# Substitutions in a minibinder against an ASCH domain-containing protein

The target was an ASCH domain-containing protein from Eubacteriales, and the starting design was a helical minibinder of 72 residues. Every structure and binding outcome described here was predicted by computation, and none was measured.

Target sequence: MKQFFVQMIDNSMSSQWWKEIIEHFVKAGDTFEIRCWREEAAEIGEASLYGTVVADGYEVSVKGSVTEELLGKLLAEAPADKSIYNKMTKYFTIHVRNDLCDIWSEHYGTEMVIDIISDADIEFFEQVMGQYPGSFSIGESKNG

Starting design: STERERLILKIAMTAPGAGLDEDELEALSDEEVVATFYRAAKSGLFVGINAPYYKENADELAERLYRHIVLR

Predicted complex (target, then binder):
């Protein structure tokens, strides 16, 4: 098992890398949490279709199980405004955990902490990130 | 991973100007790790595309971290 920290340093990135990671690791039935700032009513409203909503200070937490519909929407997102370079997904936080991985997508997907169990999946992750030289700061945790 | 562990990784990897490496951060109390984040965010010590966001939103982000890490 290895744990990686990923942060975007290239503000011109598309969300393709993010979608490649999500599509590979996330499965229907996985446990998820989506967190939004409480002022993000549109994002909360959409997330609430897939889980239980709980207020938490300045944020709202939505917890549930990943459905094919939720996964499909995450993979189909096309940020439409000029701020897209700061966002890979519209959700401030997405946490997904399964038998392959534990993924924390933070700050609208511009940061990620990912725990990966198998060597094959570590190789996949490294291959994806290797397609984008100079675009990320990537560190491996000493816990890995 | 815990939120404390993720915060330590973030500071160590993307705020070297804070002057603490991963081992030094791990030795701090929960409150000191959160305070280090706040100082680094307000002082513009983070590198990467989120640095302006951290500075602008440091109070709210630190409050979230304090609740999740110190008060959990």

Binder helix 1 lay across the target's strands. Its L9, K10, M13 and T14 surrounded target F5, K10 formed a salt bridge with target E111, and R6 rested against target W104 and V113. From helix 2, E22 and D23 reached target K142. Binder loop residue I49 sat along target residues M8 to N11, while helix 4 met target W37, Y58, H107 and E111, among others.

Each mutant was made from the best design so far, called the template, and compared with it. All substitutions were in the binder.

## 1. N50→S/Y54→R

Mutant N50→S/Y54→R; predicted target binding was greatly diminished. In helix 4 of the template, N50 hydrogen-bonded to target T110 and E111, and Y54 lay against target H107 while also bonding to E111. The mutant could not be placed reliably on the target, so its contacts were unknown. Serine may have been too short, or arginine a poor replacement for the ring, but their effects could not be separated. The starting design remained the template.

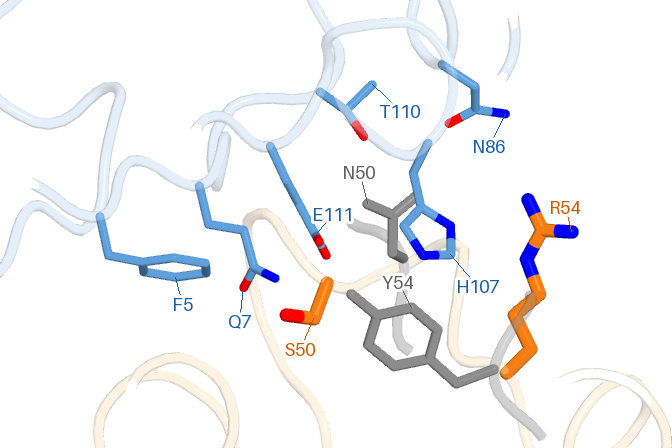
N50→S/Y54→R laid onto the template's pose, with old side chains in gray, new ones in orange, and target residues including H107, T110 and E111 in blue. In every panel, a dashed line is a polar contact in that particular model; the text goes by what most predictions agree on, which may be fewer bonds.

## 2. L61→S

In this model, L61→S appeared to leave the binder no better or worse at binding the target. The helix 4 leucine had touched target W37 and H107, whereas the small, polar serine made no lasting contact. Elsewhere, binder E22 gained a hydrogen bond to the backbone of target K142. Leucine probably contributed little at this aromatic patch, or its loss was offset. The substitution was not kept.

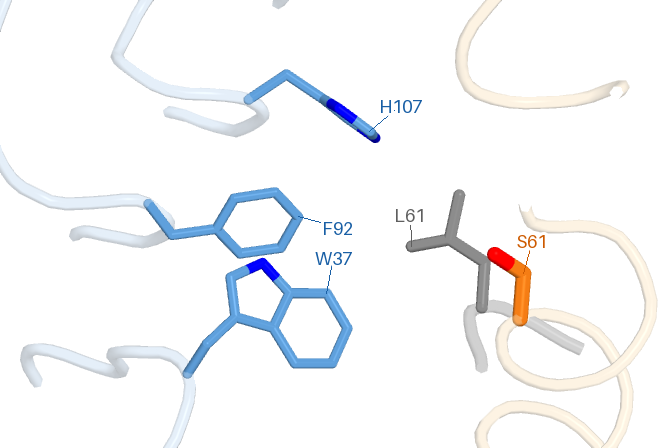
L61→S beside target W37, F92 and H107.

## 3. I49→W/H68→E

Introducing I49→W/H68→E into the binder sharply decreased its predicted affinity. I49 had made a backbone hydrogen bond with target M8 and fitted against that stretch of chain and target T110. H68, in helix 4, had only grazed target R35, D56 and E59. No dependable pose emerged for the mutant. Tryptophan might have crowded the loop site, and glutamate might have been repelled by the nearby acids, but neither was tested alone. The template was unchanged.

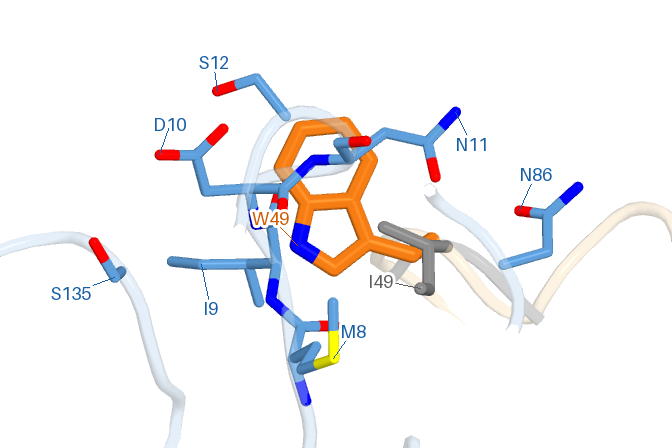
I49→W laid onto the template's pose, near target M8, I9, D10 and N11.

## 4. L61→F

The L61→F variant gained predicted affinity. Phenylalanine kept leucine's contacts with target W37 and H107 and also reached target F92. A broad ring plausibly filled this aromatic patch better, which would also explain why giving up leucine for serine had cost so little.

Binder Y53 now leaned on target W37, and the backbones of binder S1 and V47 bonded to target D102 and Q7, respectively. The backbone bond between binder I49 and target M8 was lost. This mutant became the template.

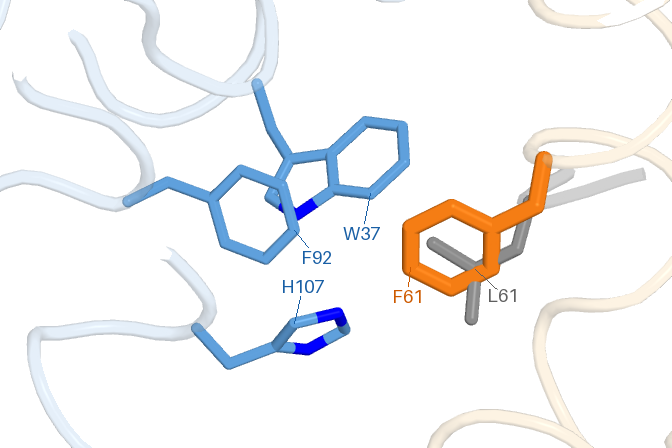
L61→F with target W37, F92 and H107.

## 5. T14→S

T14→S, when compared with the template, produced tighter predicted binding. In helix 1, threonine had rested against target F5 and Q7. Serine instead formed a hydrogen bond with Q7, and binder E26 gained one with target N143. Removing the methyl group may have let the hydroxyl, or the helix itself, settle more comfortably on the strand. S14 was carried forward with F61.

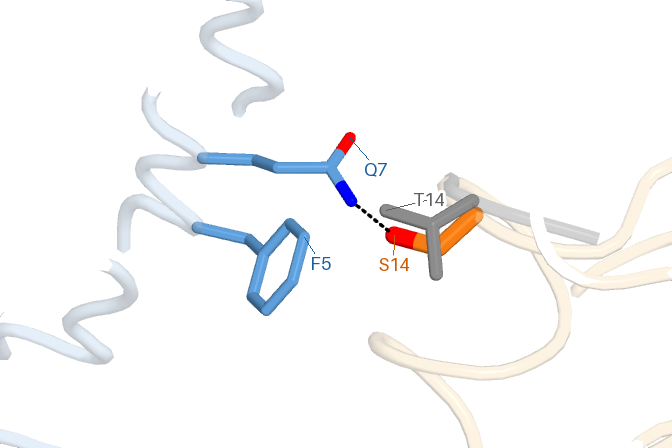
T14→S next to target F5 and Q7.

## 6. K10→Y

Outcome of K10→Y: the modelled complex was strongly destabilized. Tyrosine kept this helix 1 position against target F5, and it touched and hydrogen-bonded to target E111, but it could not reproduce lysine's salt bridge. Binder L9 gained contact with target F5, while binder N50 lost its bond to target Y85 and binder Y53 left target I84. A neutral hydrogen bond seemed a poor exchange for the charge pair. The template kept K10.

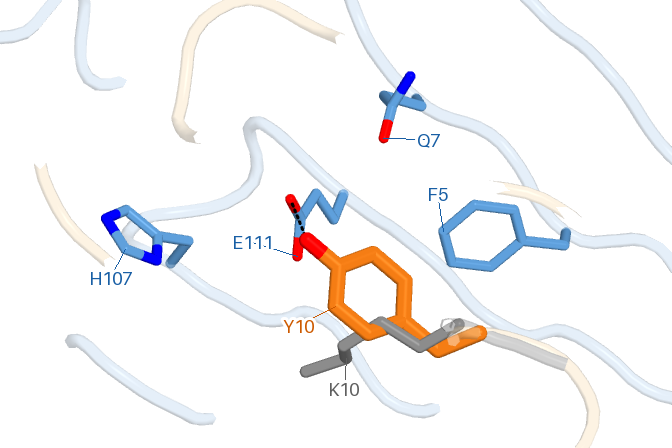
K10→Y among target F5, Q7, H107 and E111.

## 7. N50→Y

Mutant N50→Y; computed target binding was much diminished. Asparagine had hydrogen-bonded to target Y85, T110 and E111 and nestled against Y85 and H107. Tyrosine only brushed target W37, I84, H107 and Y108.

The whole binder shifted. Its R6 left target W104 and V113, and its R64 found a salt bridge with target E39 but also approached the like-charged target R38. The large ring probably could not fit where the compact amide had joined several polar groups. N50 was retained.

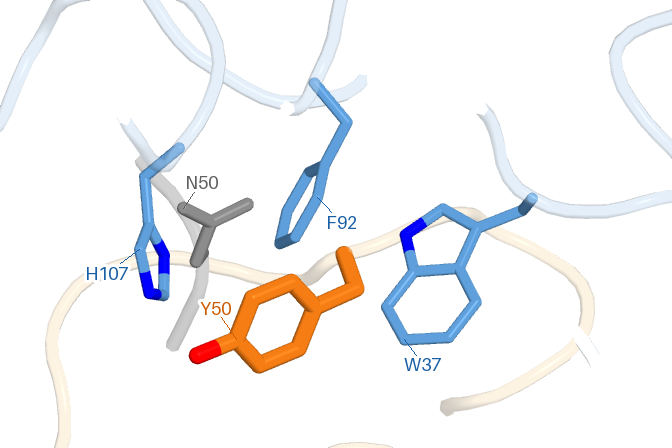
N50→Y, with the old binder laid onto the new pose, near target W37, F92 and H107.

## 8. E22→Q/F61→V

In this model, E22→Q/F61→V appeared to leave the binder worse at binding the target. In helix 2, glutamine preserved the hydrogen bond to target S141 but gave up glutamate's contact with target K142. Valine had no stable contact where F61 had met target W37, F92 and H107. Binder Y53 also lost target I84, although binder R6 gained a salt bridge with target E106.

Given mutant 4, losing the ring was a likely cause, but removing a negative charge near target K142 could have contributed. Neither substitution was kept.

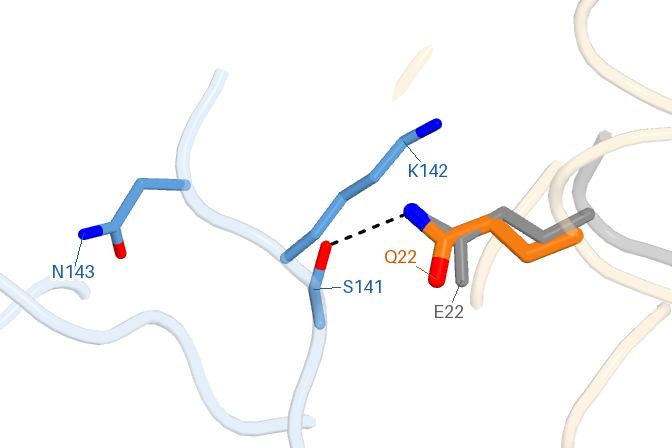
E22→Q beside target S141, K142 and N143.

## 9. M13→Q

Introducing M13→Q into helix 1 decreased the binder's expected affinity. Glutamine touched target F5 and G139 just as methionine had, and binder R6 again gained a salt bridge with target E106, so the contacts did not explain the decline. One possibility was that a polar amide paid more to shed water against the phenyl ring than methionine did. The template stayed as it was.

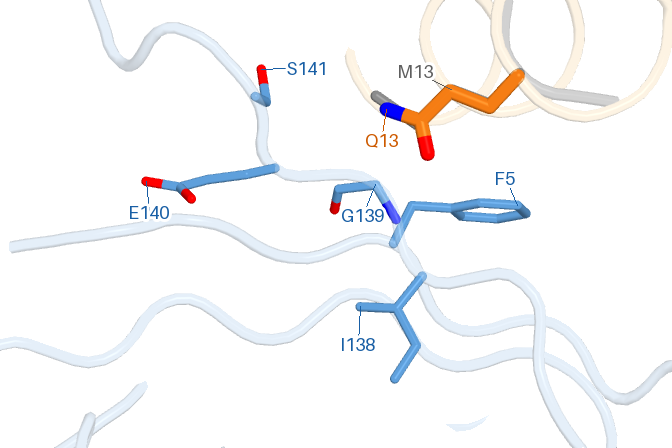
M13→Q with target F5, G139 and neighbouring residues.

## 10. E63→R

The E63→R variant suffered a large loss of predicted affinity. The helix 4 glutamate had lain against target Y58, while arginine found no consistent partner. Hydrogen bonds disappeared across the interface, from binder S14, E26 and N50 to target Q7, N143 and Y85, respectively, although binder L9 gained contact with target F5. The charge reversal may have disturbed how the binder was seated, since the local change alone hardly explained so large an effect. E63 was retained.

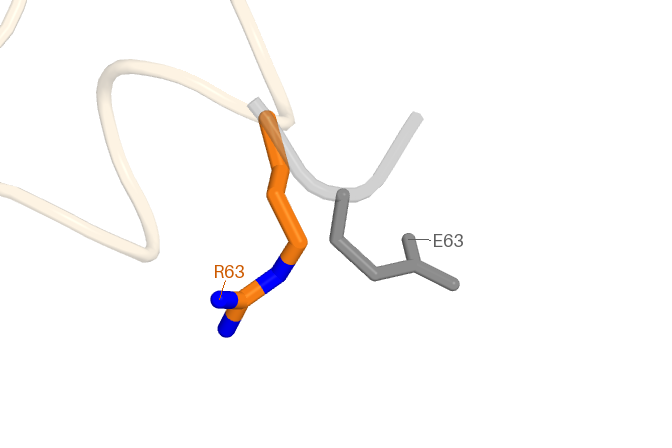
E63→R, with the old binder laid onto the new pose and no target residue close enough to be drawn.

## 11. R6→M/S14→E

Compared with the template, R6→M/S14→E produced far looser predicted binding. In helix 1, R6 had covered target W104 and V113, and S14 had bonded to target Q7. The mutant's placement was too uncertain for new contacts to be assigned. The pair removed a positive charge and put a longer, acidic side chain where a small one had been favored, and either could have been responsible. Both were discarded.

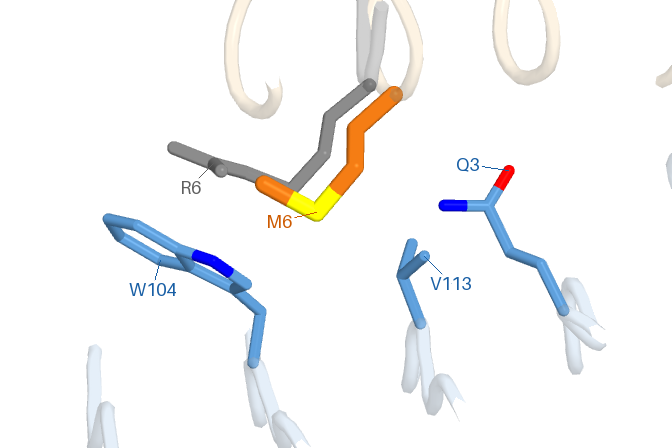
R6→M near target Q3, W104 and V113.

## 12. M13→F/I49→V

Outcome of M13→F/I49→V: the modelled complex was stabilized. F13 retained methionine's contacts with target F5 and G139, extended to target E140, and bonded through its backbone to target S137. In the binder loop, V49 stayed against target M8, I9 and T110, exchanged target Y85 for N11, and restored the backbone hydrogen bond with M8.

Binder L9 and S14 both settled against target F5. S14 now touched target Q7 without a hydrogen bond, suggesting that this bond was dispensable. The ring may have covered the strands more fully, and the smaller valine may have let the backbones approach, but neither could be credited alone. Both entered the template.

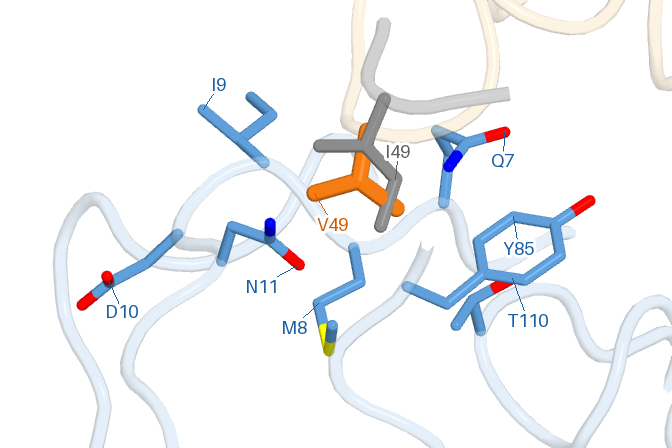
I49→V alongside target M8, I9, N11, Y85 and T110.

## 13. V49→E

Mutant V49→E; predicted target binding was severely diminished. Glutamate touched only target N11, giving up valine's packing with target M8, I9 and T110 and its backbone bond to M8. New hydrogen bonds from binder S1, S14 and V47 did not compensate. A carboxylate was probably costly to bury in a site that had accommodated compact hydrophobic residues. The template kept V49.

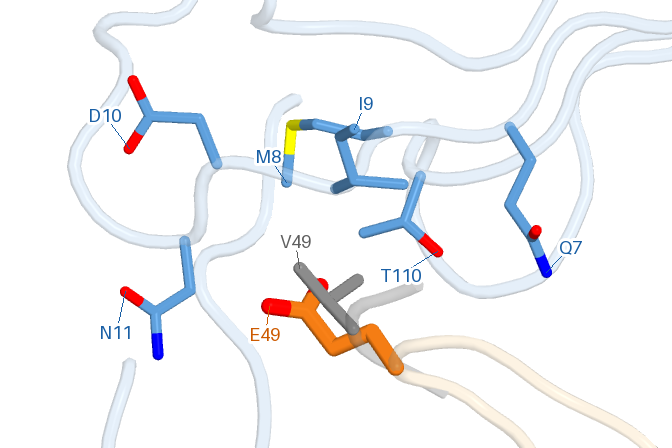
V49→E alongside target M8, I9, D10, N11 and T110.

## 14. K10→H

In this model, K10→H appeared to leave the binder much worse at binding the target. Histidine, shorter and mostly neutral, only skimmed target Q7 and E111, losing lysine's salt bridge and its contact with target F5. Binder L9, F13 and S14 also lost some packing, despite gains such as binder F61 meeting target F92. Together with the tyrosine result, this pointed to a need for a long, positive side chain opposite target E111. K10 stayed.

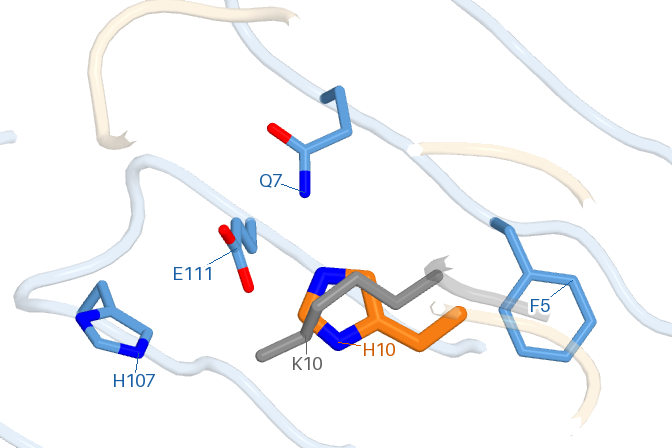
K10→H among target F5, Q7, H107 and E111.

## 15. R6→Y

Introducing R6→Y greatly decreased the binder's computed affinity. Tyrosine kept arginine's contacts with target W104 and V113, added target F5 and E106, and hydrogen-bonded to target E111. Binder S1 also gained hydrogen bonds, while S14 lost its packing against target F5 and Q7. These mostly richer contacts did not account for the result, which might have reflected the lost charge or a less favorable seating of helix 1. The substitution was not adopted.

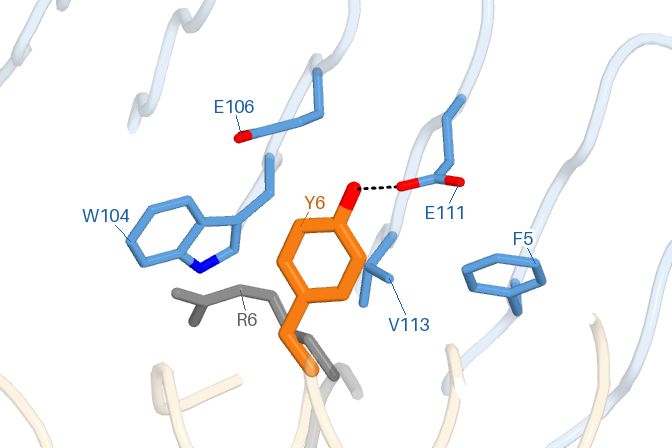
R6→Y with target F5, W104, E106, E111 and V113.

## 16. R6→L

The R6→L variant lost a great deal of predicted affinity. Leucine still touched target W104 and V113, and binder T2 joined it at W104. However, binder L9 slipped from target S141, and S14 from target F5 and Q7.

As with tyrosine, preserving the local packing was not enough. Arginine's charge may have mattered beside the tryptophan ring and the acidic target E106, with which it had paired in mutants 8 and 9, though the template showed no such salt bridge. R6 was retained.

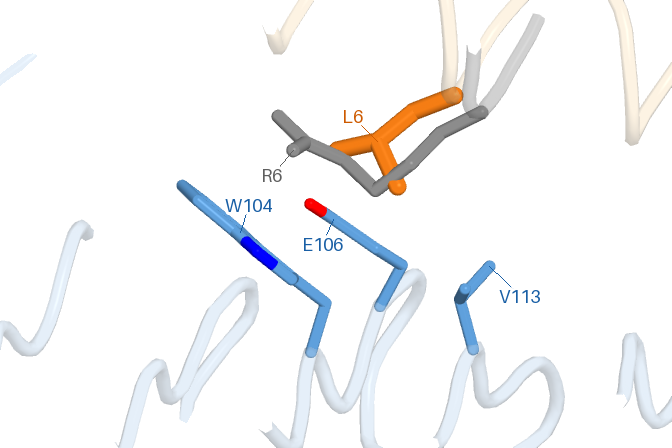
R6→L beside target W104, E106 and V113.

## The best design and what the target favors

Mutant 12 was the best design overall. It carried M13→F/T14→S/I49→V/L61→F, had a confidently modelled interface, and was predicted to bind far better than the starting design.

Final design: STERERLILKIAFSAPGAGLDEDELEALSDEEVVATFYRAAKSGLFVGVNAPYYKENADEFAERLYRHIVLR

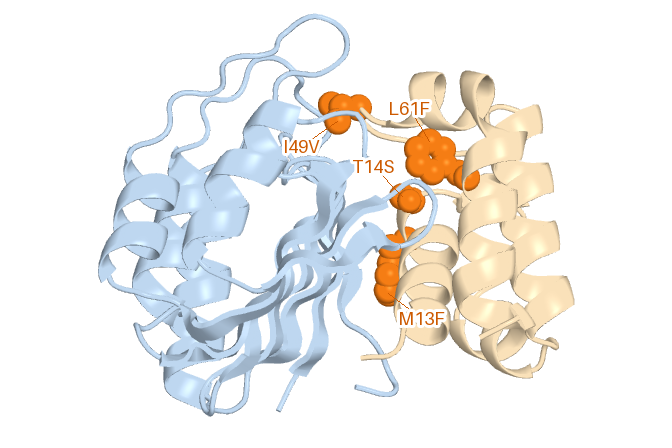
The whole final complex, with the target in pale blue, the binder in pale orange, and side chains that differ from the start as orange spheres.

In binder helix 1, the predictions favored long, positive side chains, with R6 over target W104 and V113 and K10 paired with target E111. Around target F5, they favored a small serine at binder position 14 and a hydrophobic residue at 13. The binder loop did best with a compact hydrophobic residue at 49, its backbone bonded to target M8. The benefit of F13 and V49 was seen only as a pair.

In helix 4, the predictions favored asparagine at 50, bonding to target Y85, T110 and E111, and an aromatic ring at 61 against target W37 and H107. Glutamate was preferred to arginine at 63, although it was not among the final design's main contacts. Binder Y54 and E22 also made hydrogen bonds to the target, but neither was changed alone.

The predictions argued against neutral replacements at binder positions 6 and 10, a polar amide at 13, a negative charge at 49 and a bulky ring at 50. Extra contacts alone were no guarantee of better predicted binding.